# Interface replacements in a nanobody against a helix-turn-helix protein

The starting design was a 123-residue nanobody (VHH) that sat across helices and neighbouring loops of a helix-turn-helix domain-containing protein. All structures and binding outcomes described here were computed, not measured.

Target sequence: MPEDNDRAPLVQVKFLTVAEVALVMRVSKMTVYRLVHSGELTAVRVGKSFRVPEKAVHEYLRNAYFDAG

Starting nanobody: AVQLQASGGGFVQPGGSLRLSCAASGFTISTYTNGWFRQAPGKEREFVSAIFWSGRFTYYADSVKGRFTISRDNSKNTVYLQMNSLRAEDTATYYCAASKGNIPFRAGNIDYWGQGTQVTVSS

Structure prediction before any mutation:
Amino acid sequence: MPEDNDRAPLVQVKFLTVAEVALVMRVSKMTVYRLVHSGELTAVRVGKSFRVPEKAVHEYLRNAYFDAG
Amino acid sequence: AVQLQASGGGFVQPGGSLRLSCAASGFTISTYTNGWFRQAPGKEREFVSAIFWSGRFTYYADSVKGRFTISRDNSKNTVYLQMNSLRAEDTATYYCAASKGNIPFRAGNIDYWGQGTQVTVSS
Repeated sequence: MPEDNDRAPLVQVKFLTVAEVALVMRVSKMTVYRLVHSGELTAVRVGKSFRVPEKAVHEYLRNAYFDAG
Repeated sequence: AVQLQASGGGFVQPGGSLRLSCAASGFTISTYTNGWFRQAPGKEREFVSAIFWSGRFTYYADSVKGRFTISRDNSKNTVYLQMNSLRAEDTATYYCAASKGNIPFRAGNIDYWGQGTQVTVSS
């Protein structure tokens, strides 16, 4: 098998609910919905709800809190 | 009284490793975003790494990405910085820092600073 440098193991894509994102970010669920609808936070719709990739939260927070330096 | 106490600095050869510790007292470390800054002589203090208050997300300056790892042990109220593959340009005084985390993690926004710990990497 090739070394892991060219083929990363499949890391399960972890998704968060809107409630979980709100808890992690210490904001309201309404704020999370606004970010999703504005496109600032990538999400997929599953039925009546949104699922937010953990990576999308990570990148949003990087840009909001850690890149300005 | 609130205190951050940094330790683990020292003298090391290029390619070597060091582990810095930052023990907090007077507040619960997991309610803050925690991180490390460094300052070399004649230079401005610069961001190195941070761990978000939830503990889920870590961030690194481009210059240390892949070589340094930040971690946190909530039961010990302590943040760590594992520094591998050290280079001469990593020589600096390292400061641990804590901030509320709802504002940019920059030197001007830090609520608590630790005392510096010196890291010296000889070429």

Residues are numbered sequentially along each chain, not by an antibody scheme.

CDR2 supplied much of the interface. Its Phe57 and Tyr59 lay along the target helix bearing His58 and Leu61, while Trp53 rested against target Met25 and Arg26. Nanobody Thr33, Phe47, Ala50, Phe52, Tyr59 and Phe105 gathered around Phe66 in a target loop. Each mutant was built on the running best and compared with it.

## S54E

The CDR2 replacement S54E ranked lower than the starting design. Ser54 had only grazed target Val24, and the mutant could not be placed reliably, leaving the cause unclear.

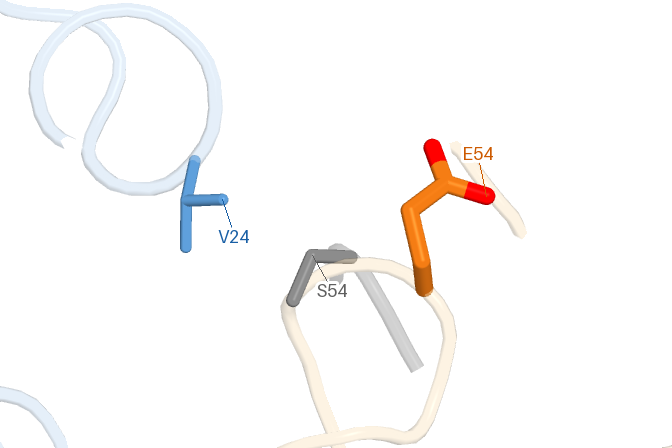
S54E overlaid on the earlier pose near target Val24, with the old side chain gray, the new one orange and the target blue. Only one of the repeated predictions is pictured each time, with dashes for its possible hydrogen bonds; only those that persist from model to model count as bonds in the text.

## R56D+N102G

Combining R56D in CDR2 with N102G in CDR3 was predicted to be damaging. Arg56, though close to positively charged target Lys14, had touched Val24 and formed a salt bridge with Glu54; Asn102 had brushed target Tyr65. No dependable pose emerged. Aspartate might repel Glu54, but neither replacement was tested alone.

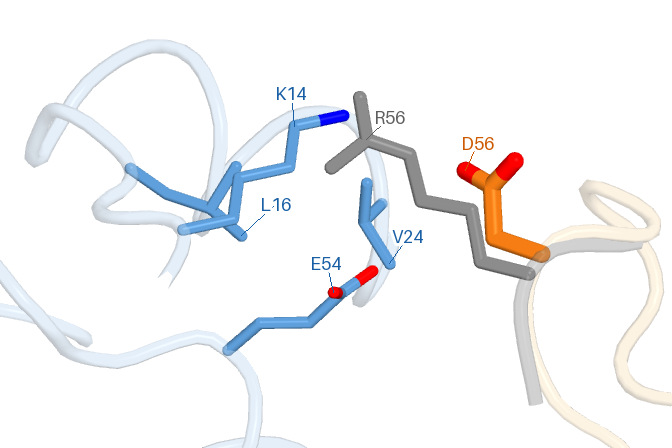
R56D with target Lys14, Leu16, Val24 and Glu54.

## Y59F

Y59F in CDR2 gave a better predicted binder and became the running best. Removing the hydroxyl cost a hydrogen bond to the backbone of target His58, but the ring still lay against His58, Leu61, Arg62 and Phe66. Nanobody Arg56 also gained contact with target Leu16. The hydrogen bond may not have repaid the cost of stripping water from a hydroxyl in this partly nonpolar site.

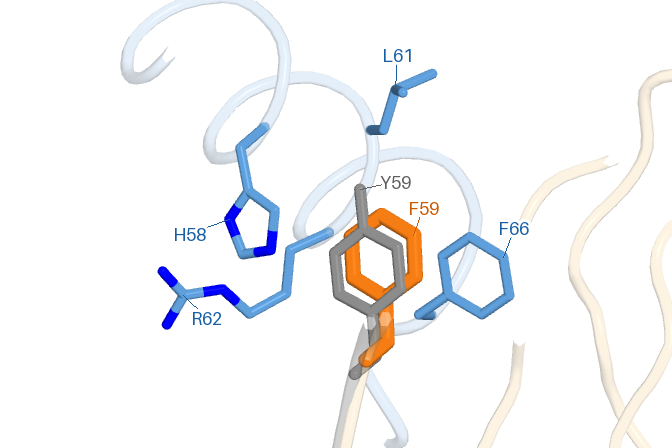
Y59F with target His58, Leu61, Arg62 and Phe66.

## T58S

T58S in CDR2 was predicted to be tolerated, ranking about level, and was not kept. Both residues bonded to target His58 through their own backbone, which probably made the threonine methyl dispensable.

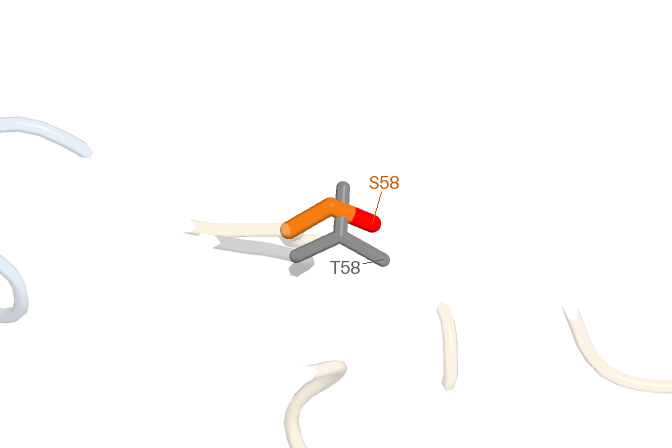
T58S, with no target residue near enough to be drawn.

## F52V

The CDR2 mutant F52V ranked lower. Phe52 had reached target Leu61 and Phe66, whereas valine reached only Phe66. The shorter side chain probably left this hydrophobic patch underfilled, despite new packing between nanobody Trp53 and target Val24.

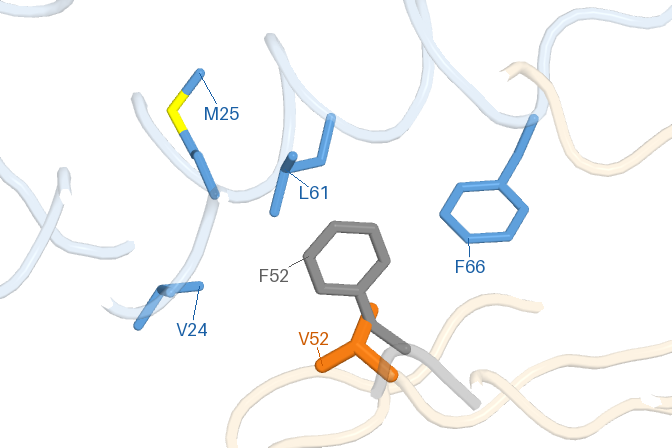
F52V with target Val24, Met25, Leu61 and Phe66.

## W53R+F59Y

Together, the CDR2 replacements W53R+F59Y were expected to hurt binding greatly. Arg53 lost the tryptophan's packing against target Met25, bonded to the backbone of Met25 instead of Val24, and brought positive charge beside Arg26. Nanobody Thr31 lost its hydrogen bond to that arginine. Tyr59 regained its bond to target His58, reversing the earlier favorable change; the size of the drop suggested that charge repulsion added a further penalty.

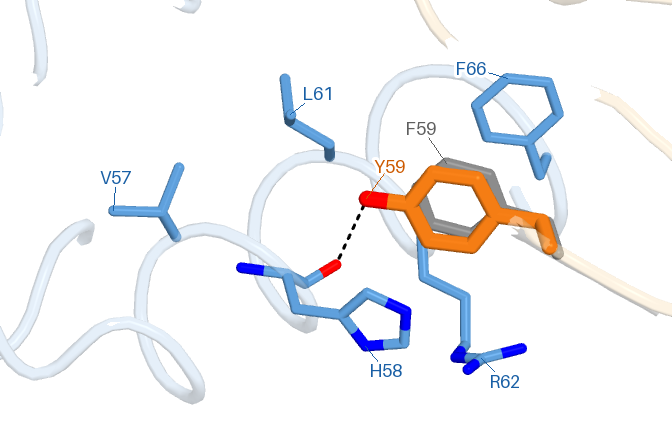
F59Y with target Val57, His58, Leu61, Arg62 and Phe66.

## W53E+F59V

W53E+F59V produced a far poorer predicted binder. It removed the aromatic rings that had covered target Met25 and Arg26 on one side and the Leu61 region on the other. Lost packing was a plausible cause, but the binding geometry was uncertain and the two effects could not be separated.

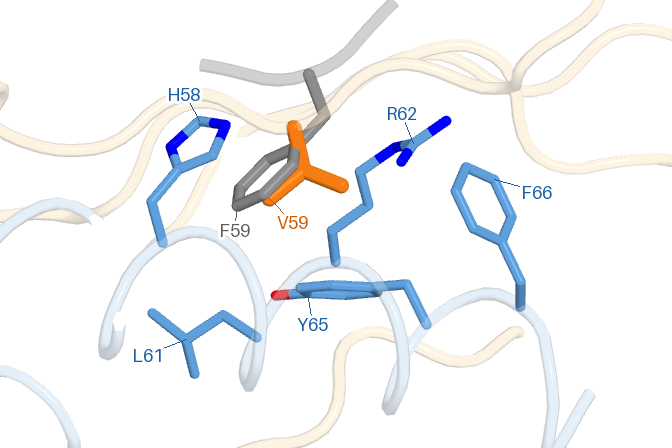
F59V with target His58, Leu61, Arg62, Tyr65 and Phe66.

## A50V+F59T

The CDR2 pair A50V+F59T ranked far lower. Ala50 and Phe59 had both contacted target Phe66. Valine might crowd that ring, and small, polar threonine might cover it poorly, although no reliable pose was available to support either idea.

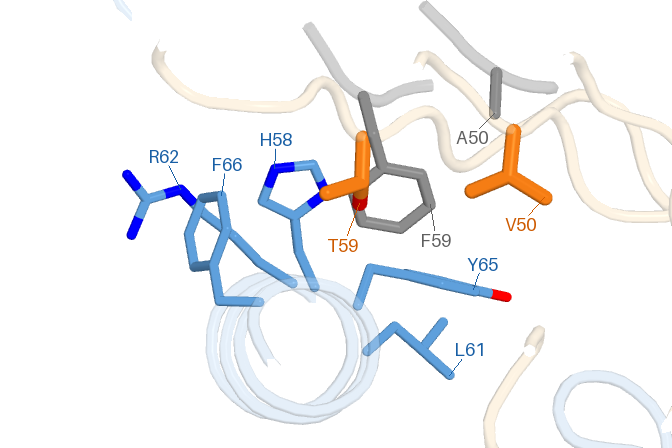
A50V+F59T with target His58, Leu61, Arg62, Tyr65 and Phe66.

## F52S+N102G

F52S+N102G was predicted to be severely damaging. Ser52 made no lasting contact where phenylalanine had met target Leu61 and Phe66. Gly102, like the asparagine, only skimmed target Met25, Arg26 and Tyr65. The contacts pointed toward the missing ring, though glycine could also have loosened CDR3.

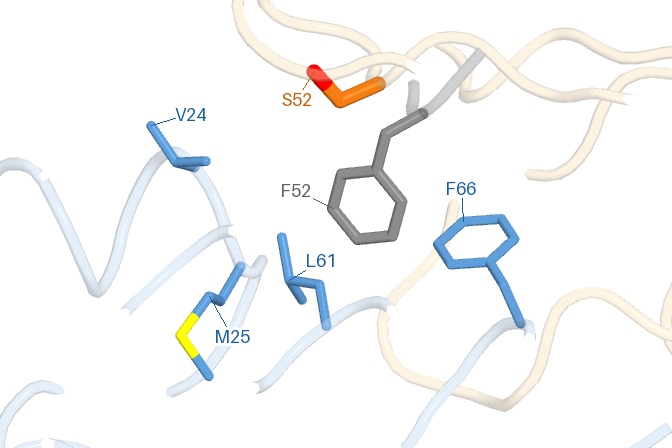
F52S with target Val24, Met25, Leu61 and Phe66.

## I103L+F105L

In CDR3, I103L+F105L ranked far below the running best. Phe105 had packed against target Phe66 and shared a backbone hydrogen bond with Tyr65; Leu105 merely leaned on Tyr65. Position 103 lost its faint contact with that tyrosine, while nanobody Pro104 gained one. Nanobody Phe52 also parted from target Phe66, suggesting wider disruption of the aromatic cluster.

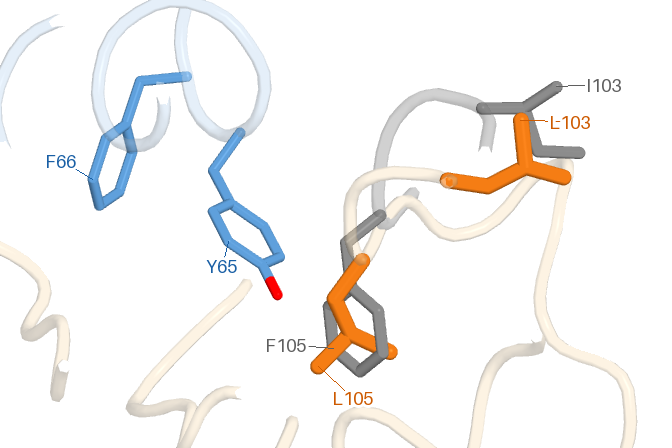
I103L+F105L with target Tyr65 and Phe66.

## R106H

The CDR3 replacement R106H left the ranking about unchanged and was not adopted. In the running best, Arg106 made only marginal contact with target Asp67, so apparently little was lost when histidine failed to engage the target.

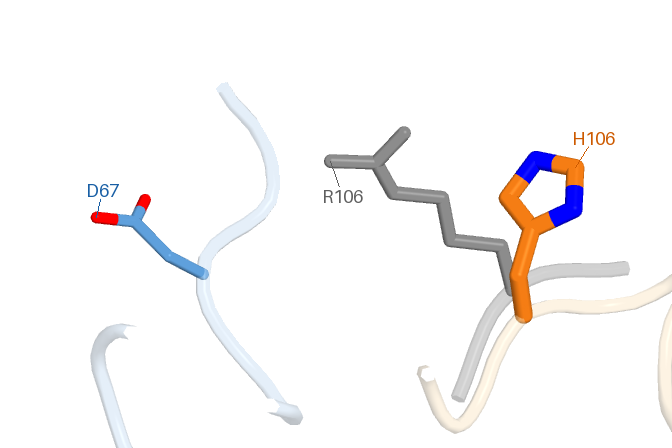
R106H with target Asp67.

## F52I+F57Q

A much poorer predicted binder resulted from F52I+F57Q in CDR2. Phe57 had spanned target Val24, Glu54, Val57, His58 and Leu61, and Phe52 had bridged Leu61 and Phe66. The mutant's pose was unresolved, but losing both rings plausibly stripped hydrophobic cover from the helix.

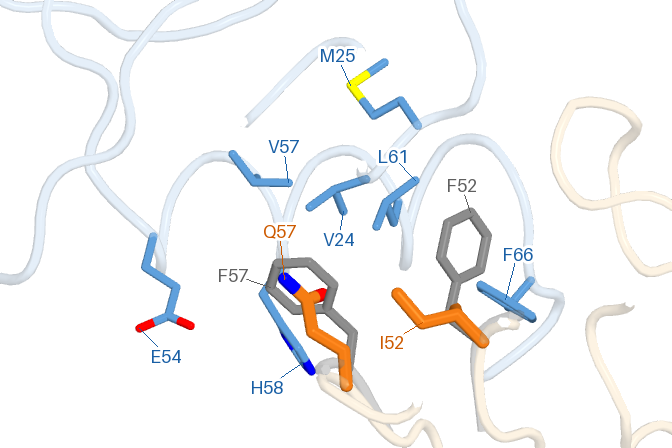
F52I+F57Q with target Val24, Met25, Glu54, Val57, His58, Leu61 and Phe66.

## S30K+S54N

S30K in CDR1 with S54N in CDR2 was predicted to be advantageous, and both joined Y59F in the running best. The Ser30 backbone had bonded to target Arg26, whereas Lys30 held no persistent contact; Asn54, like serine, just grazed target Val24. Nanobody Pro104 gained packing against target Tyr65, while Trp53 and Arg56 lost theirs against target Met25 and Leu16, respectively. These mixed changes did not explain the improvement.

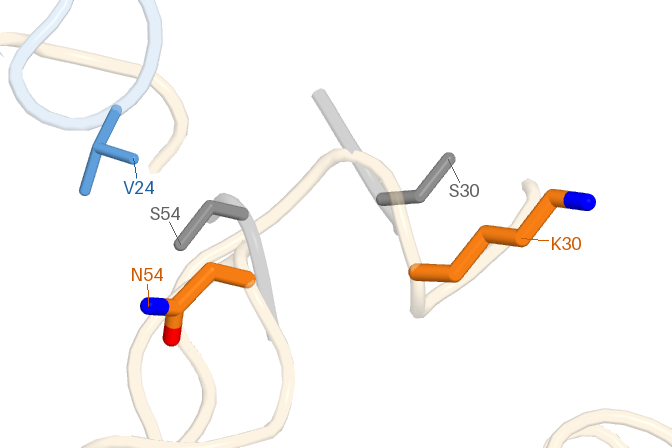
S30K+S54N with target Val24.

## N102W

N102W in CDR3 was expected to hurt binding. In the new running best, Asn102 hydrogen-bonded to target Tyr65 and to the backbone of Met25 and Arg26. Tryptophan exchanged these bonds for packing against Met25, Leu61 and Tyr65, and nanobody Pro104 lost its contact. Added bulk seemed a poor substitute for satisfying the target's polar backbone.

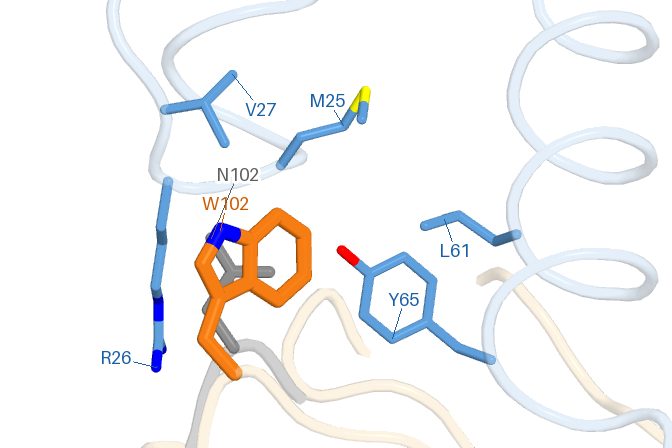
N102W with target Met25, Arg26, Val27, Leu61 and Tyr65.

## W53Y

With W53Y in CDR2, the nanobody ranked lower. Tyrosine preserved the bond to the target Val24 backbone and the packing against Arg26, even adding a bond to the Arg26 backbone. The contacts offered no clear explanation, although the broader indole may cover arginine better.

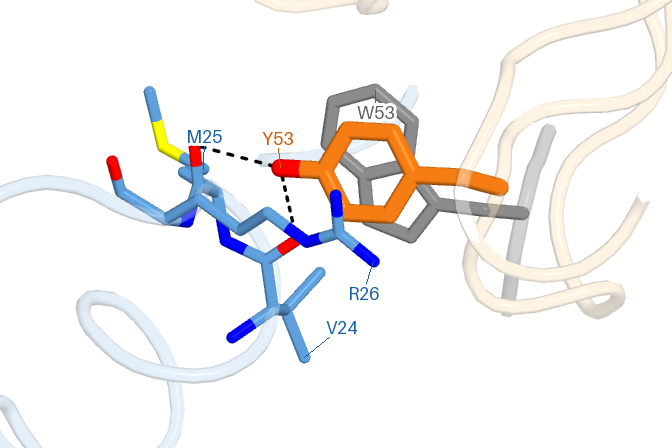
W53Y with target Val24, Met25 and Arg26.

## F52L+W53Y

F52L+W53Y was predicted to be highly damaging. Leu52 kept contact with target Phe66 but lost Val24 and Leu61, while Tyr53 lay against Val24 and Arg26. Nanobody Pro104 separated from target Tyr65. Because the drop exceeded that of W53Y alone, reduced packing at position 52 probably contributed.

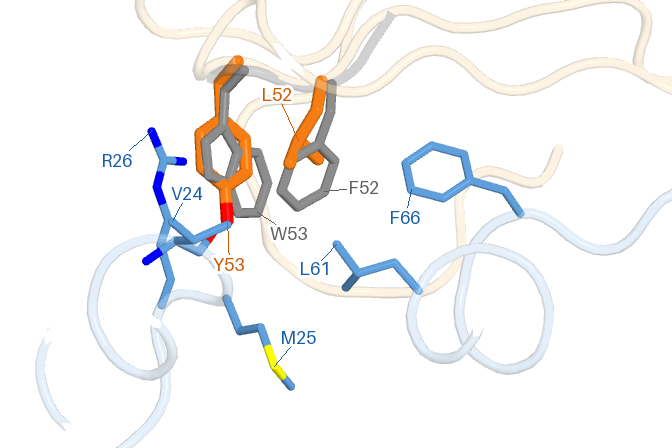
F52L+W53Y with target Val24, Met25, Arg26, Leu61 and Phe66.

## F52W

F52W ranked higher and was carried into the running best. Tryptophan retained contact with target Leu61 and Phe66, reached Tyr65, and replaced packing against Val24 with a hydrogen bond to its backbone. Nanobody Trp53 regained contact with target Met25. The indole probably suited this site by combining a larger hydrophobic face with an NH donor.

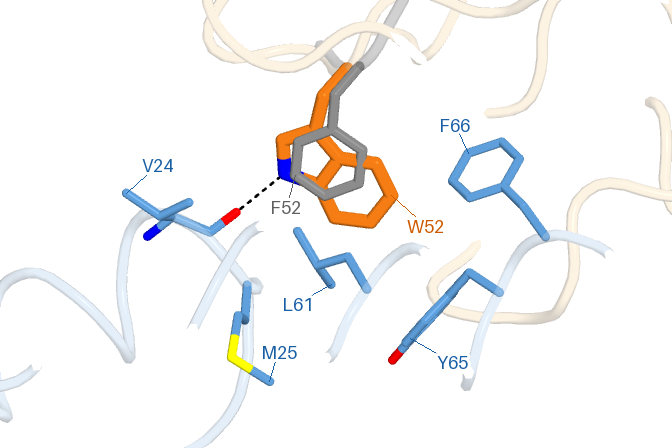
F52W with target Val24, Met25, Leu61, Tyr65 and Phe66.

## P104I

The CDR3 mutant P104I was a poorer predicted binder. Both side chains rested on target Tyr65, so contacts did not account for the difference. Proline's restricted backbone may have helped shape the loop.

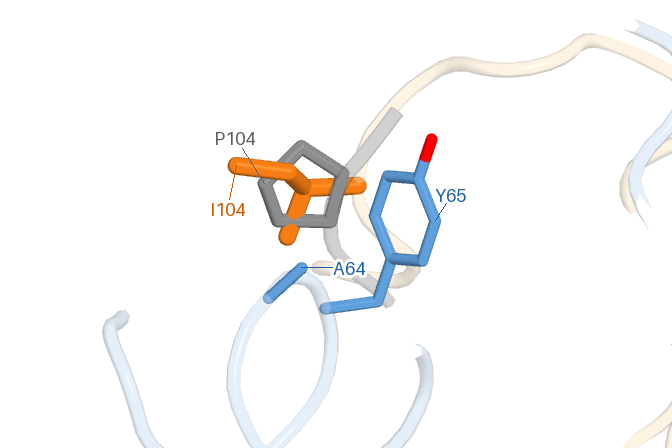
P104I with target Ala64 and Tyr65.

## F59H+F105Y

Pairing F59H in CDR2 with F105Y in CDR3 was expected to hurt binding substantially. Both phenylalanines had bordered target Phe66, where more polar rings might be costly to bury. The mutant had no trustworthy pose, and neither replacement could be singled out.

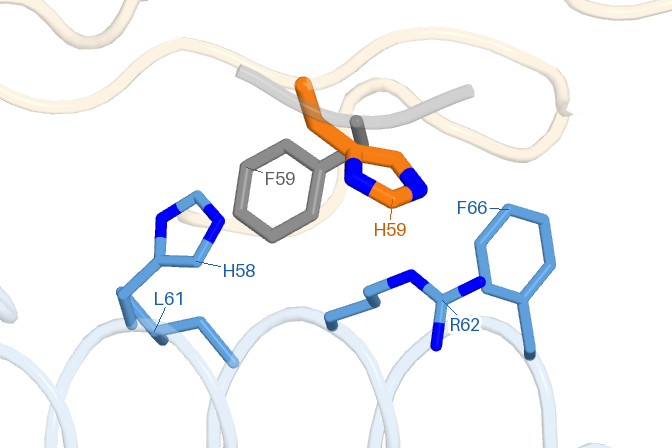
F59H with target His58, Leu61, Arg62 and Phe66.

## S30K+F52W+S54N+Y59F

The overall best design carried S30K+F52W+S54N+Y59F. It ranked far higher than the start, and its interface was predicted with confidence.

Its sequence: AVQLQASGGGFVQPGGSLRLSCAASGFTIKTYTNGWFRQAPGKEREFVSAIWWNGRFTFYADSVKGRFTISRDNSKNTVYLQMNSLRAEDTATYYCAASKGNIPFRAGNIDYWGQGTQVTVSS

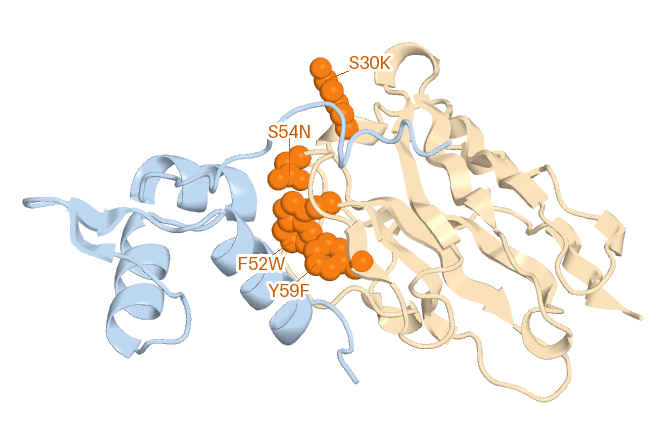
The whole complex, with the target pale blue, the nanobody pale orange and side chains differing from the start as orange spheres.

The predictions favored an aromatic nanobody surface around target Leu61, Tyr65 and Phe66. At nanobody position 52, tryptophan outranked phenylalanine, and every mutant with a smaller residue ranked lower. Phenylalanine was preferred to tyrosine at 59, and tryptophan to tyrosine at 53, beside target Arg26. In CDR3, hydrogen-bonding Asn102 and rigid Pro104 were favored. Support for keeping Ala50, Phe57, Phe105 and the Arg56 salt bridge to target Glu54 came only from paired replacements, as did support for Lys30 and Asn54.

Nanobody positions 58 and 106 tolerated the changes tried. The predictions argued against shrinking the central aromatic residues or replacing them with more polar ones, against glutamate at 54 and, less certainly, against aspartate at 56 or positive charge next to target Arg26.